The target is an RNA polymerase sigma-70 region 2 domain-containing protein from Actinomycetes.

Target sequence: MQDQPNAELLALAHAGDQHAWQEIIDRHIRLVWAVARSHRLSPEDAADVNQAVWLILAENLTTIRNPERLSAWLATTARRESLAVLRLRGREQPVDLWDSVDEDPTPEDLVVDLDTDSHLWRAYTGLTDRCRQILHLFAFAPEMPFQQVAAAVGIPSNSLGPTRGRCLDVLRRRLARMEVVR

Starting minibinder: SSKKDKLEYEIFILEAIIKSLEKFLKSLEEFMEKDDGDGDNNKWTKELIEILREAIEEHKKKLEKTKEKLKRL

Modelled complex:
């Protein structure tokens, strides 16, 4: 089951296969947890976010049109749920939701809908699975040591730094192209 | 009814989350047992292990609360 494509796992999970659900969670729990932790939530609130993300996925299994974007979808959902919790606690200062500067997507466009376009999100989701995992862990789990990141991704520790550097270069180039084409 | 089904599904998801976090914890503990002697890396890994243990306990608390809600239905 570790080598099954996400599309196959999502179809099995939709059919009620509990093993497929466990595998989906096993593959992505570190990302979802890292995103929630990056928002400095209390341990209780981080647990609430982590649970909510998987329940939202369950309610939206048929709306995942591109299973290769599952990691991106989960990261977006985890961020949205984390910000919602912070609003409830009065800890997030509202960034002007009116988007008074330019034509950026609205907050509603960033909800579970994978049709939301933003330059960073499009550049990020265009990376290889390995690059996305590496960059997510470094960006959203800063407490994770290099050796554990390397183990989680399945590469030698002495390869992690150079691989991360190449992944960042790819991301930077994609962002630059998107900003020029705007 | 639908409230019962929803709580049962929440319980299943919480159990899967806990199992997944425990696998992650086990992998970190095994990494520390095979450690190459880099004391600074061990300190970072030890801190992550403690944070992960706390996360597991929080999800276990939520699991127990959800099970109690189900009993009241």
């Amino acid at each position: 089951m570790q080598d099954q494509p996400n599309a196959e796992l999502l179809a099995l999970a939709h059919a009620g296969d509990q093993h497929a659900w466990q595998e989906i969670i096993d593959r992505h729990i570190r990302l979802v947890w890292a995103v929630a932790r990056s928002h400095r939530l209390s341990p209780e609130d981080a647990a609430d976010v982590n649970q909510a993300v998987w329940l939202i996925l369950a309610e939206n299994l048929t709306t995942i049109r591109n299973p290769e974007r599952l990691s991106a979808w989960l990261a977006t959902t985890a961020r949205r749920e984390s910000l919602a919790v912070l609003r409830l606690r009065g800890r997030e200062q509202p960034v002007d939701l009116w988007d008074s500067v330019d034509e950026d997507p609205t907050p509603e466009d960033l909800v579970v809908d994978l049709d939301t376009d933003s330059h960073l999100w499009r550049a990020y989701t265009g990376l290889t699975d390995r690059c996305r995992q590496i960059l997510h862990l470094f960006a959203f789990a800063p407490e994770m040591p290099f050796q554990q990141v390397a183990a989680a991704v399945g590469i030698p520790s002495n390869s992690l730094g150079p691989t991360r550097g190449r992944c960042l270069d790819v991301l930077r180039r994609r962002l630059a192209r998107m900003e020029v084409v705007r | 009814s639908s409230k019962k089904d929803k709580l049962e599904y929440e319980i299943f998801i919480l159990e899967a989350i806990i199992k997944s976090l425990e696998k992650f914890l086990k992998s970190l503990e095994e990494f520390m047992e095979k450690d190459d002697g880099d004391g600074d890396n061990n300190k970072w890994t030890k801190e992550l292990i403690e944070i992960l243990r706390e996360a597991i306990e929080e999800h276990k608390k939520k699991l127990e609360k959800t099970k109690e809600k189900l009993k009241r239905l």

Every structure and binding outcome here is a computed prediction, and none comes from an assay.

Does I17L, in the binder's first helix, leave binding intact? Prediction: no, it impairs binding severely. I17 rests against the target's I29, Q51 and W54, whereas the mutant has no reliable pose. Leucine is just as greasy but branches farther from the backbone, so shape probably matters here. The starting design remains the parent, the best so far and the base for the next change.

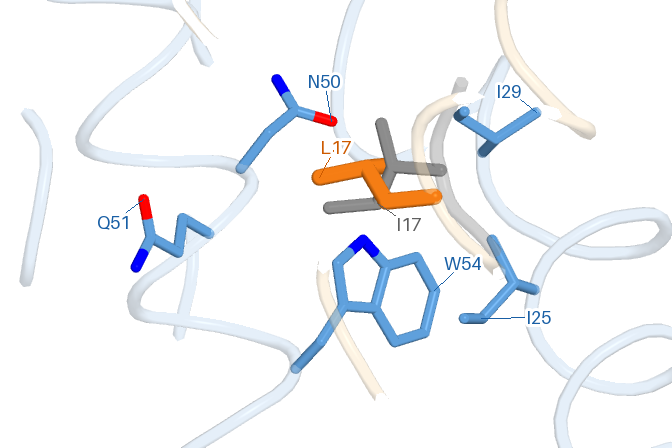
I17L beside target I25, I29, N50, Q51 and W54, with the old side chain gray, the new one orange and the target's residues blue. Dashes in these pictures mark polar contacts in a single prediction; the discussion ignores those that don't recur across predictions.

Does S20K improve recognition of the target? Prediction: no, recognition is far worse. The parent's S20, on the first helix, hydrogen-bonds to the target's D26 and sits against I29. Lysine might seem a natural partner for aspartate, but the mutant finds no convincing placement, perhaps for lack of room.

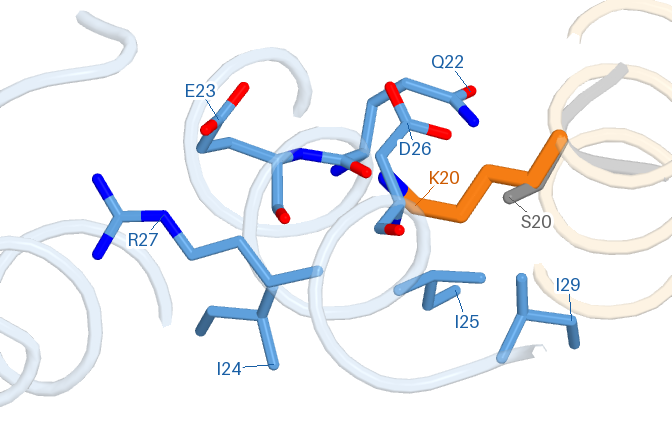
S20K, overlaid on the parent's pose, with target Q22 through R27 and I29.

Is the K23L and W44Y mutant worse at binding than the parent? Prediction: yes, much worse. In the parent, K23 on the first helix forms a salt bridge with the target's D26, and W44 on the second lies against the target's E143. Leucine removes the charge and tyrosine shrinks the ring. Either could explain why the mutant's pose is uncertain.

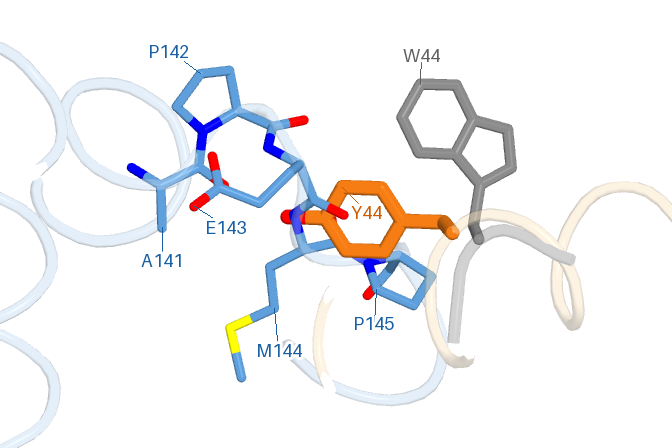
W44Y, overlaid on the parent's pose, with target A141 through P145.

Do F12L and K23H together leave binding intact? Prediction: no, they impair it badly, and no dependable pose emerges. Binder F12 had laid its ring against the target's Q18 and W21, a flat contact that leucine may copy poorly. Histidine, mostly neutral, is also an unlikely substitute in the salt bridge to target D26. The blame cannot be divided.

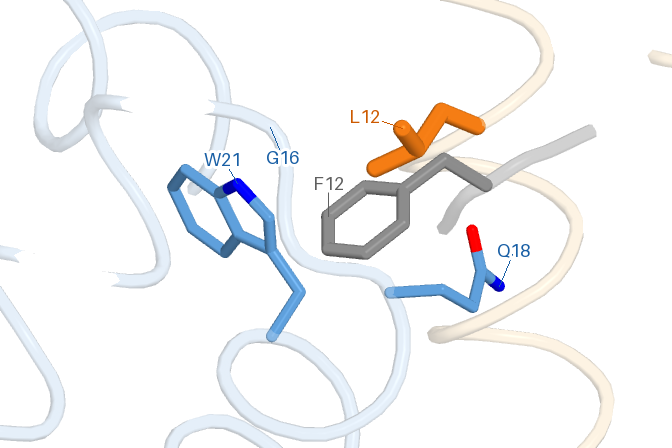
F12L with target G16, Q18 and W21.

Do E54D and E58F, both on the second helix, confer better recognition? Prediction: no, recognition worsens. The shorter D54 loses the glutamate's hold on target P43, while F58 touches target P43 and E44 just as E58 did. Binder K23 and K62 also stop packing against target D26 and A47, respectively. Lost reach may contribute, though neither change is tested alone.

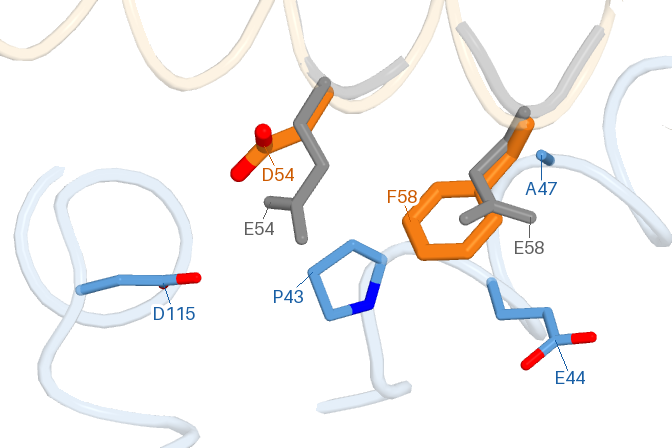
E58F and E54D with target P43, E44, A47 and D115, the parent overlaid on the new pose.

Does the mutant carrying L14N and A16I bind less well than the parent? Prediction: no, it binds better. On the first helix, A16 offered only a backbone hydrogen bond to the target's Q22. I16 keeps that bond and nestles against W21, Q22 and I25. N14 only grazes target Q51, where leucine had packed, and binder K62 loses its hydrogen bond to Q51. The added hydrophobic contact is a plausible source of the gain, but the changes come as a pair. Both pass into the new parent.

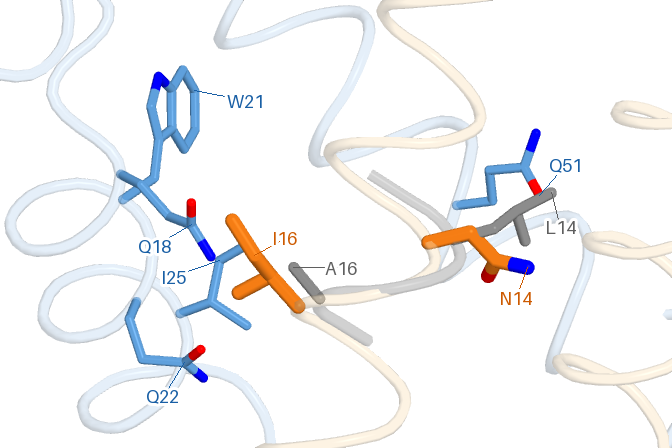
A16I and L14N with target Q18, W21, Q22, I25 and Q51.

Does H59N leave binding intact? Prediction: no, it weakens binding. H59, on the second helix, presses against the target's A47 and N50 and hydrogen-bonds to N50. Asparagine merely brushes A47 and Q51, the pose shifts, and binder K62 comes off A47. Being polar seems insufficient without the ring's size and reach.

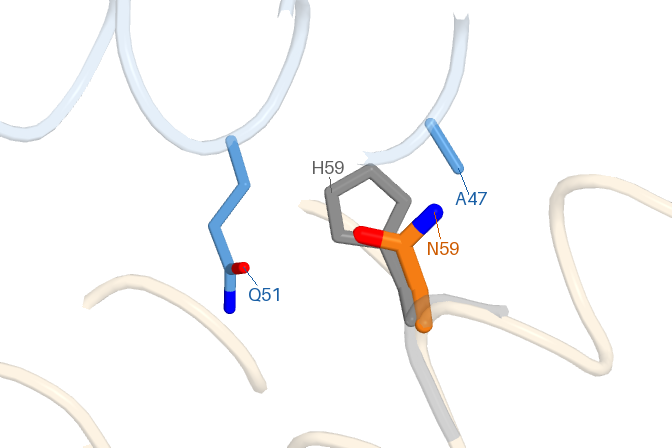
H59N with target A47 and Q51, the parent overlaid on the new pose.

Do S20N and W44H improve recognition? Prediction: no, it falls sharply, leaving no trustworthy pose. The mutant replaces the serine bonded to target D26 and the tryptophan that, in this parent, lies against target P145 and Q148. As with lysine, a larger residue at position 20 may crowd the interface, although the smaller ring at 44 could also be responsible.

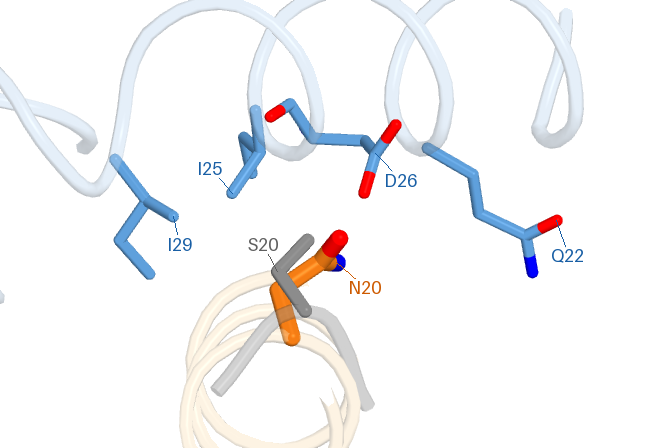
S20N with target Q22, I25, D26 and I29.

Is the I16L mutant a worse binder than the parent? Prediction: no, it is about equivalent. Leucine keeps isoleucine's contacts with target W21, Q22 and I25 and adds Q18 as the pose shifts. This site appears less particular about branching than position 17. The parent keeps I16.

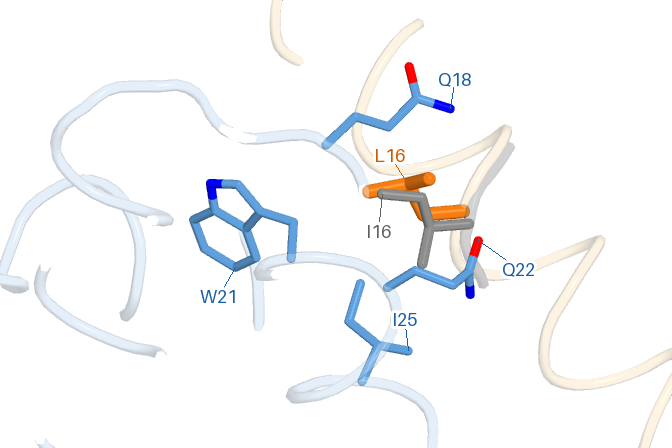
I16L with target Q18, W21, Q22 and I25.

Does binding survive E54Y intact? Prediction: no, it suffers. Tyrosine touches target P43 as glutamate did, and binder H59 gains target Q51. However, binder I17 loses target I29 and Q51, and binder L48 loses target W33. Both a shorter and a bulkier residue at 54 have now appeared in poorer mutants, but the local contacts do not explain this result.

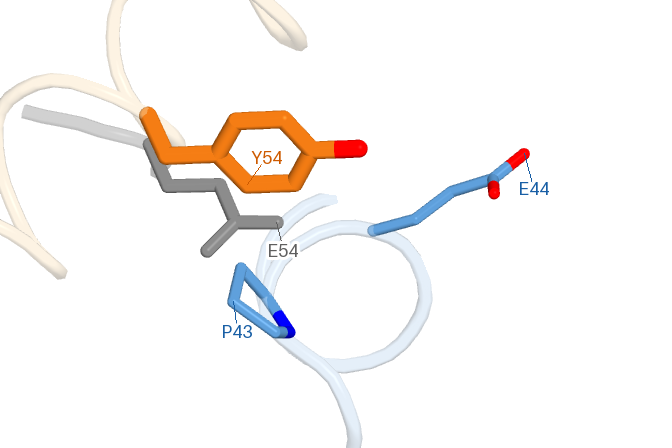
E54Y with target P43 and E44.

Does I13V sharpen recognition of the target? Prediction: no, recognition worsens. From the first helix, I13 spans the target's W21, W54 and L55. Valine, one carbon smaller, no longer reaches W21. A new hydrogen bond from binder N14 to target Q51 apparently cannot make up for the looser hydrophobic fit.

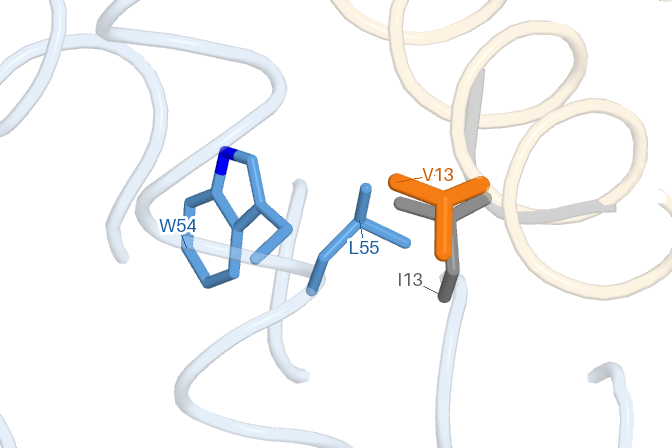
I13V with target W54 and L55, the parent overlaid on the new pose.

Is the E10K and A55R mutant worse at binding than the parent? Prediction: yes, by a wide margin. Binder E10 had touched target L55, while K10 makes no lasting contact. On the second helix, A55 sat against target W33, but R55 lies against A47 and forms a salt bridge with D48. The pose shifts, and binder Y9, I13 and I16 each lose a contact. The new charge pair may come at the expense of the first helix's fit, though either change could be the cause.

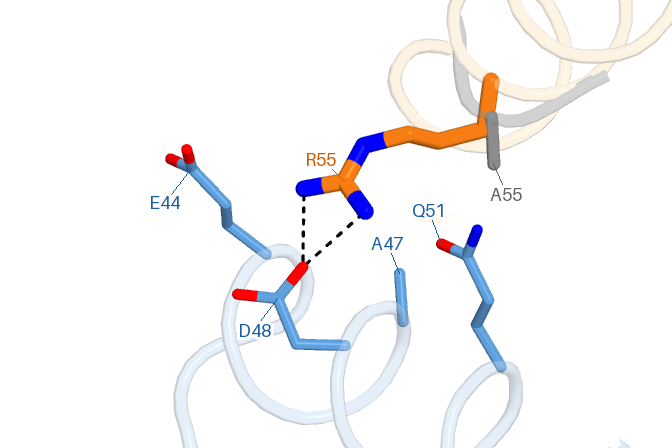
A55R with target E44, A47, D48 and Q51, the parent overlaid on the new pose.

Does L48Q, on the second helix, leave binding intact? Prediction: yes, and it improves it. Leucine lay against the target's W33, whereas glutamine just skims R37. Binder A55 and H59 pick up target P43 and Q51, respectively, while binder I17 and S20 shed some packing. A polar amide may suit the neighborhood of an arginine, but these contacts do not clearly account for the gain. This mutant becomes the parent.

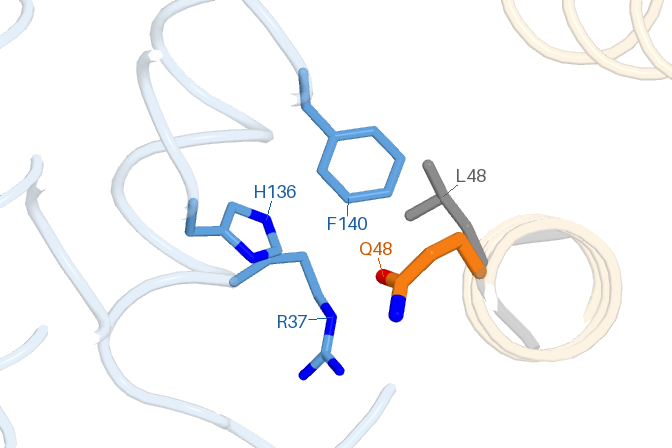
L48Q with target R37, H136 and F140, the parent overlaid on the new pose.

Do L28K and A55M confer improved recognition? Prediction: yes, recognition improves. L28, on the first helix, had no stable contact, but K28 forms a salt bridge with target E143 and a hydrogen bond to the backbone of F140. Where A55 touched target W33 and P43, M55 reaches across W33, A46, A47 and N50. Unlike arginine, it adds length without charge and stays on W33. Binder F24 and W44 gain contacts, while S20 and S27 lose some. Either change could be helping, and both enter the parent.

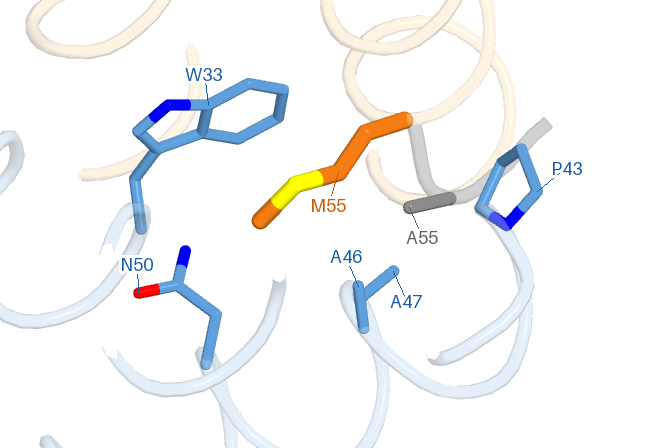
A55M with target W33, P43, A46, A47 and N50.

Is the E47G mutant worse at binding than the parent? Prediction: no, it is much the same. Neither glutamate nor glycine at this second-helix position keeps in touch with the target, which probably explains the indifference. The parent retains E47.

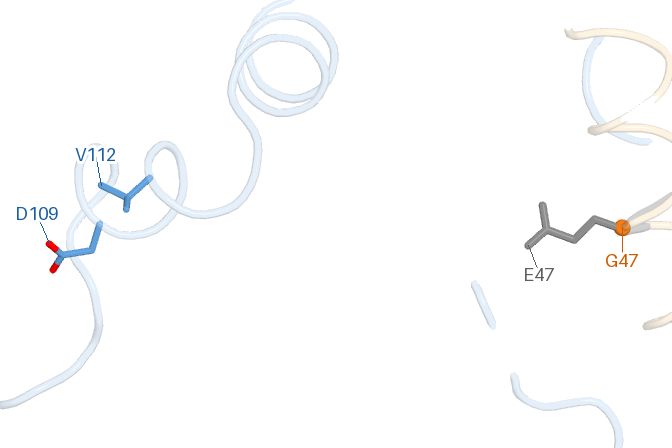
E47G with target D109 and V112.

The best design overall carries L14N, A16I, L28K, L48Q and A55M. It has a confidently modelled interface and is predicted to bind far better than the starting design.

Final sequence: SSKKDKLEYEIFINEIIIKSLEKFLKSKEEFMEKDDGDGDNNKWTKEQIEILREMIEEHKKKLEKTKEKLKRL

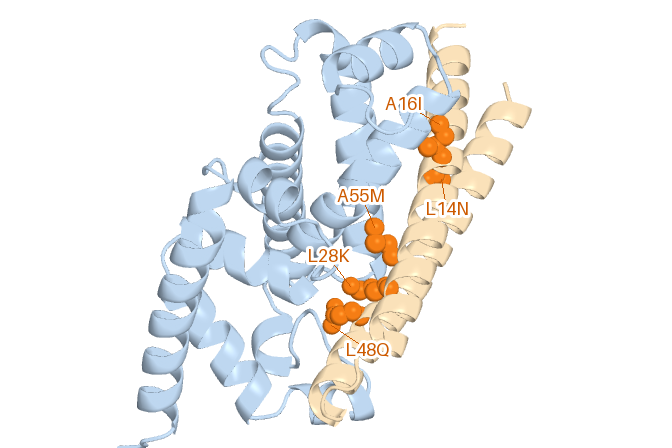
The whole final complex, with the target pale blue, the binder pale orange and side chains that differ from the start as orange spheres.

What does this target want? On the binder's first helix, the predictions favor closely fitted hydrophobic side chains against target W21, I25, W54 and L55: isoleucine at 13 and 17, isoleucine or leucine at 16, and probably phenylalanine at 12. They favor a small serine at 20 facing target D26 and, on evidence from paired changes, lysines at 23 and 28 for target D26 and E143.

On the second helix, they favor H59 against target N50, E54 beside target P43, and Q48, which hydrogen-bonds to target R37 in the final model. Paired changes also support a large ring at 44, finally against target A139 and F140, and a flexible, uncharged M55 on target W33.

The predictions argue against shrinking I13 or H59, swapping I17 for leucine, enlarging S20 or replacing E54 with tyrosine. They also discourage accepting a new salt bridge when the surrounding hydrophobic fit is lost.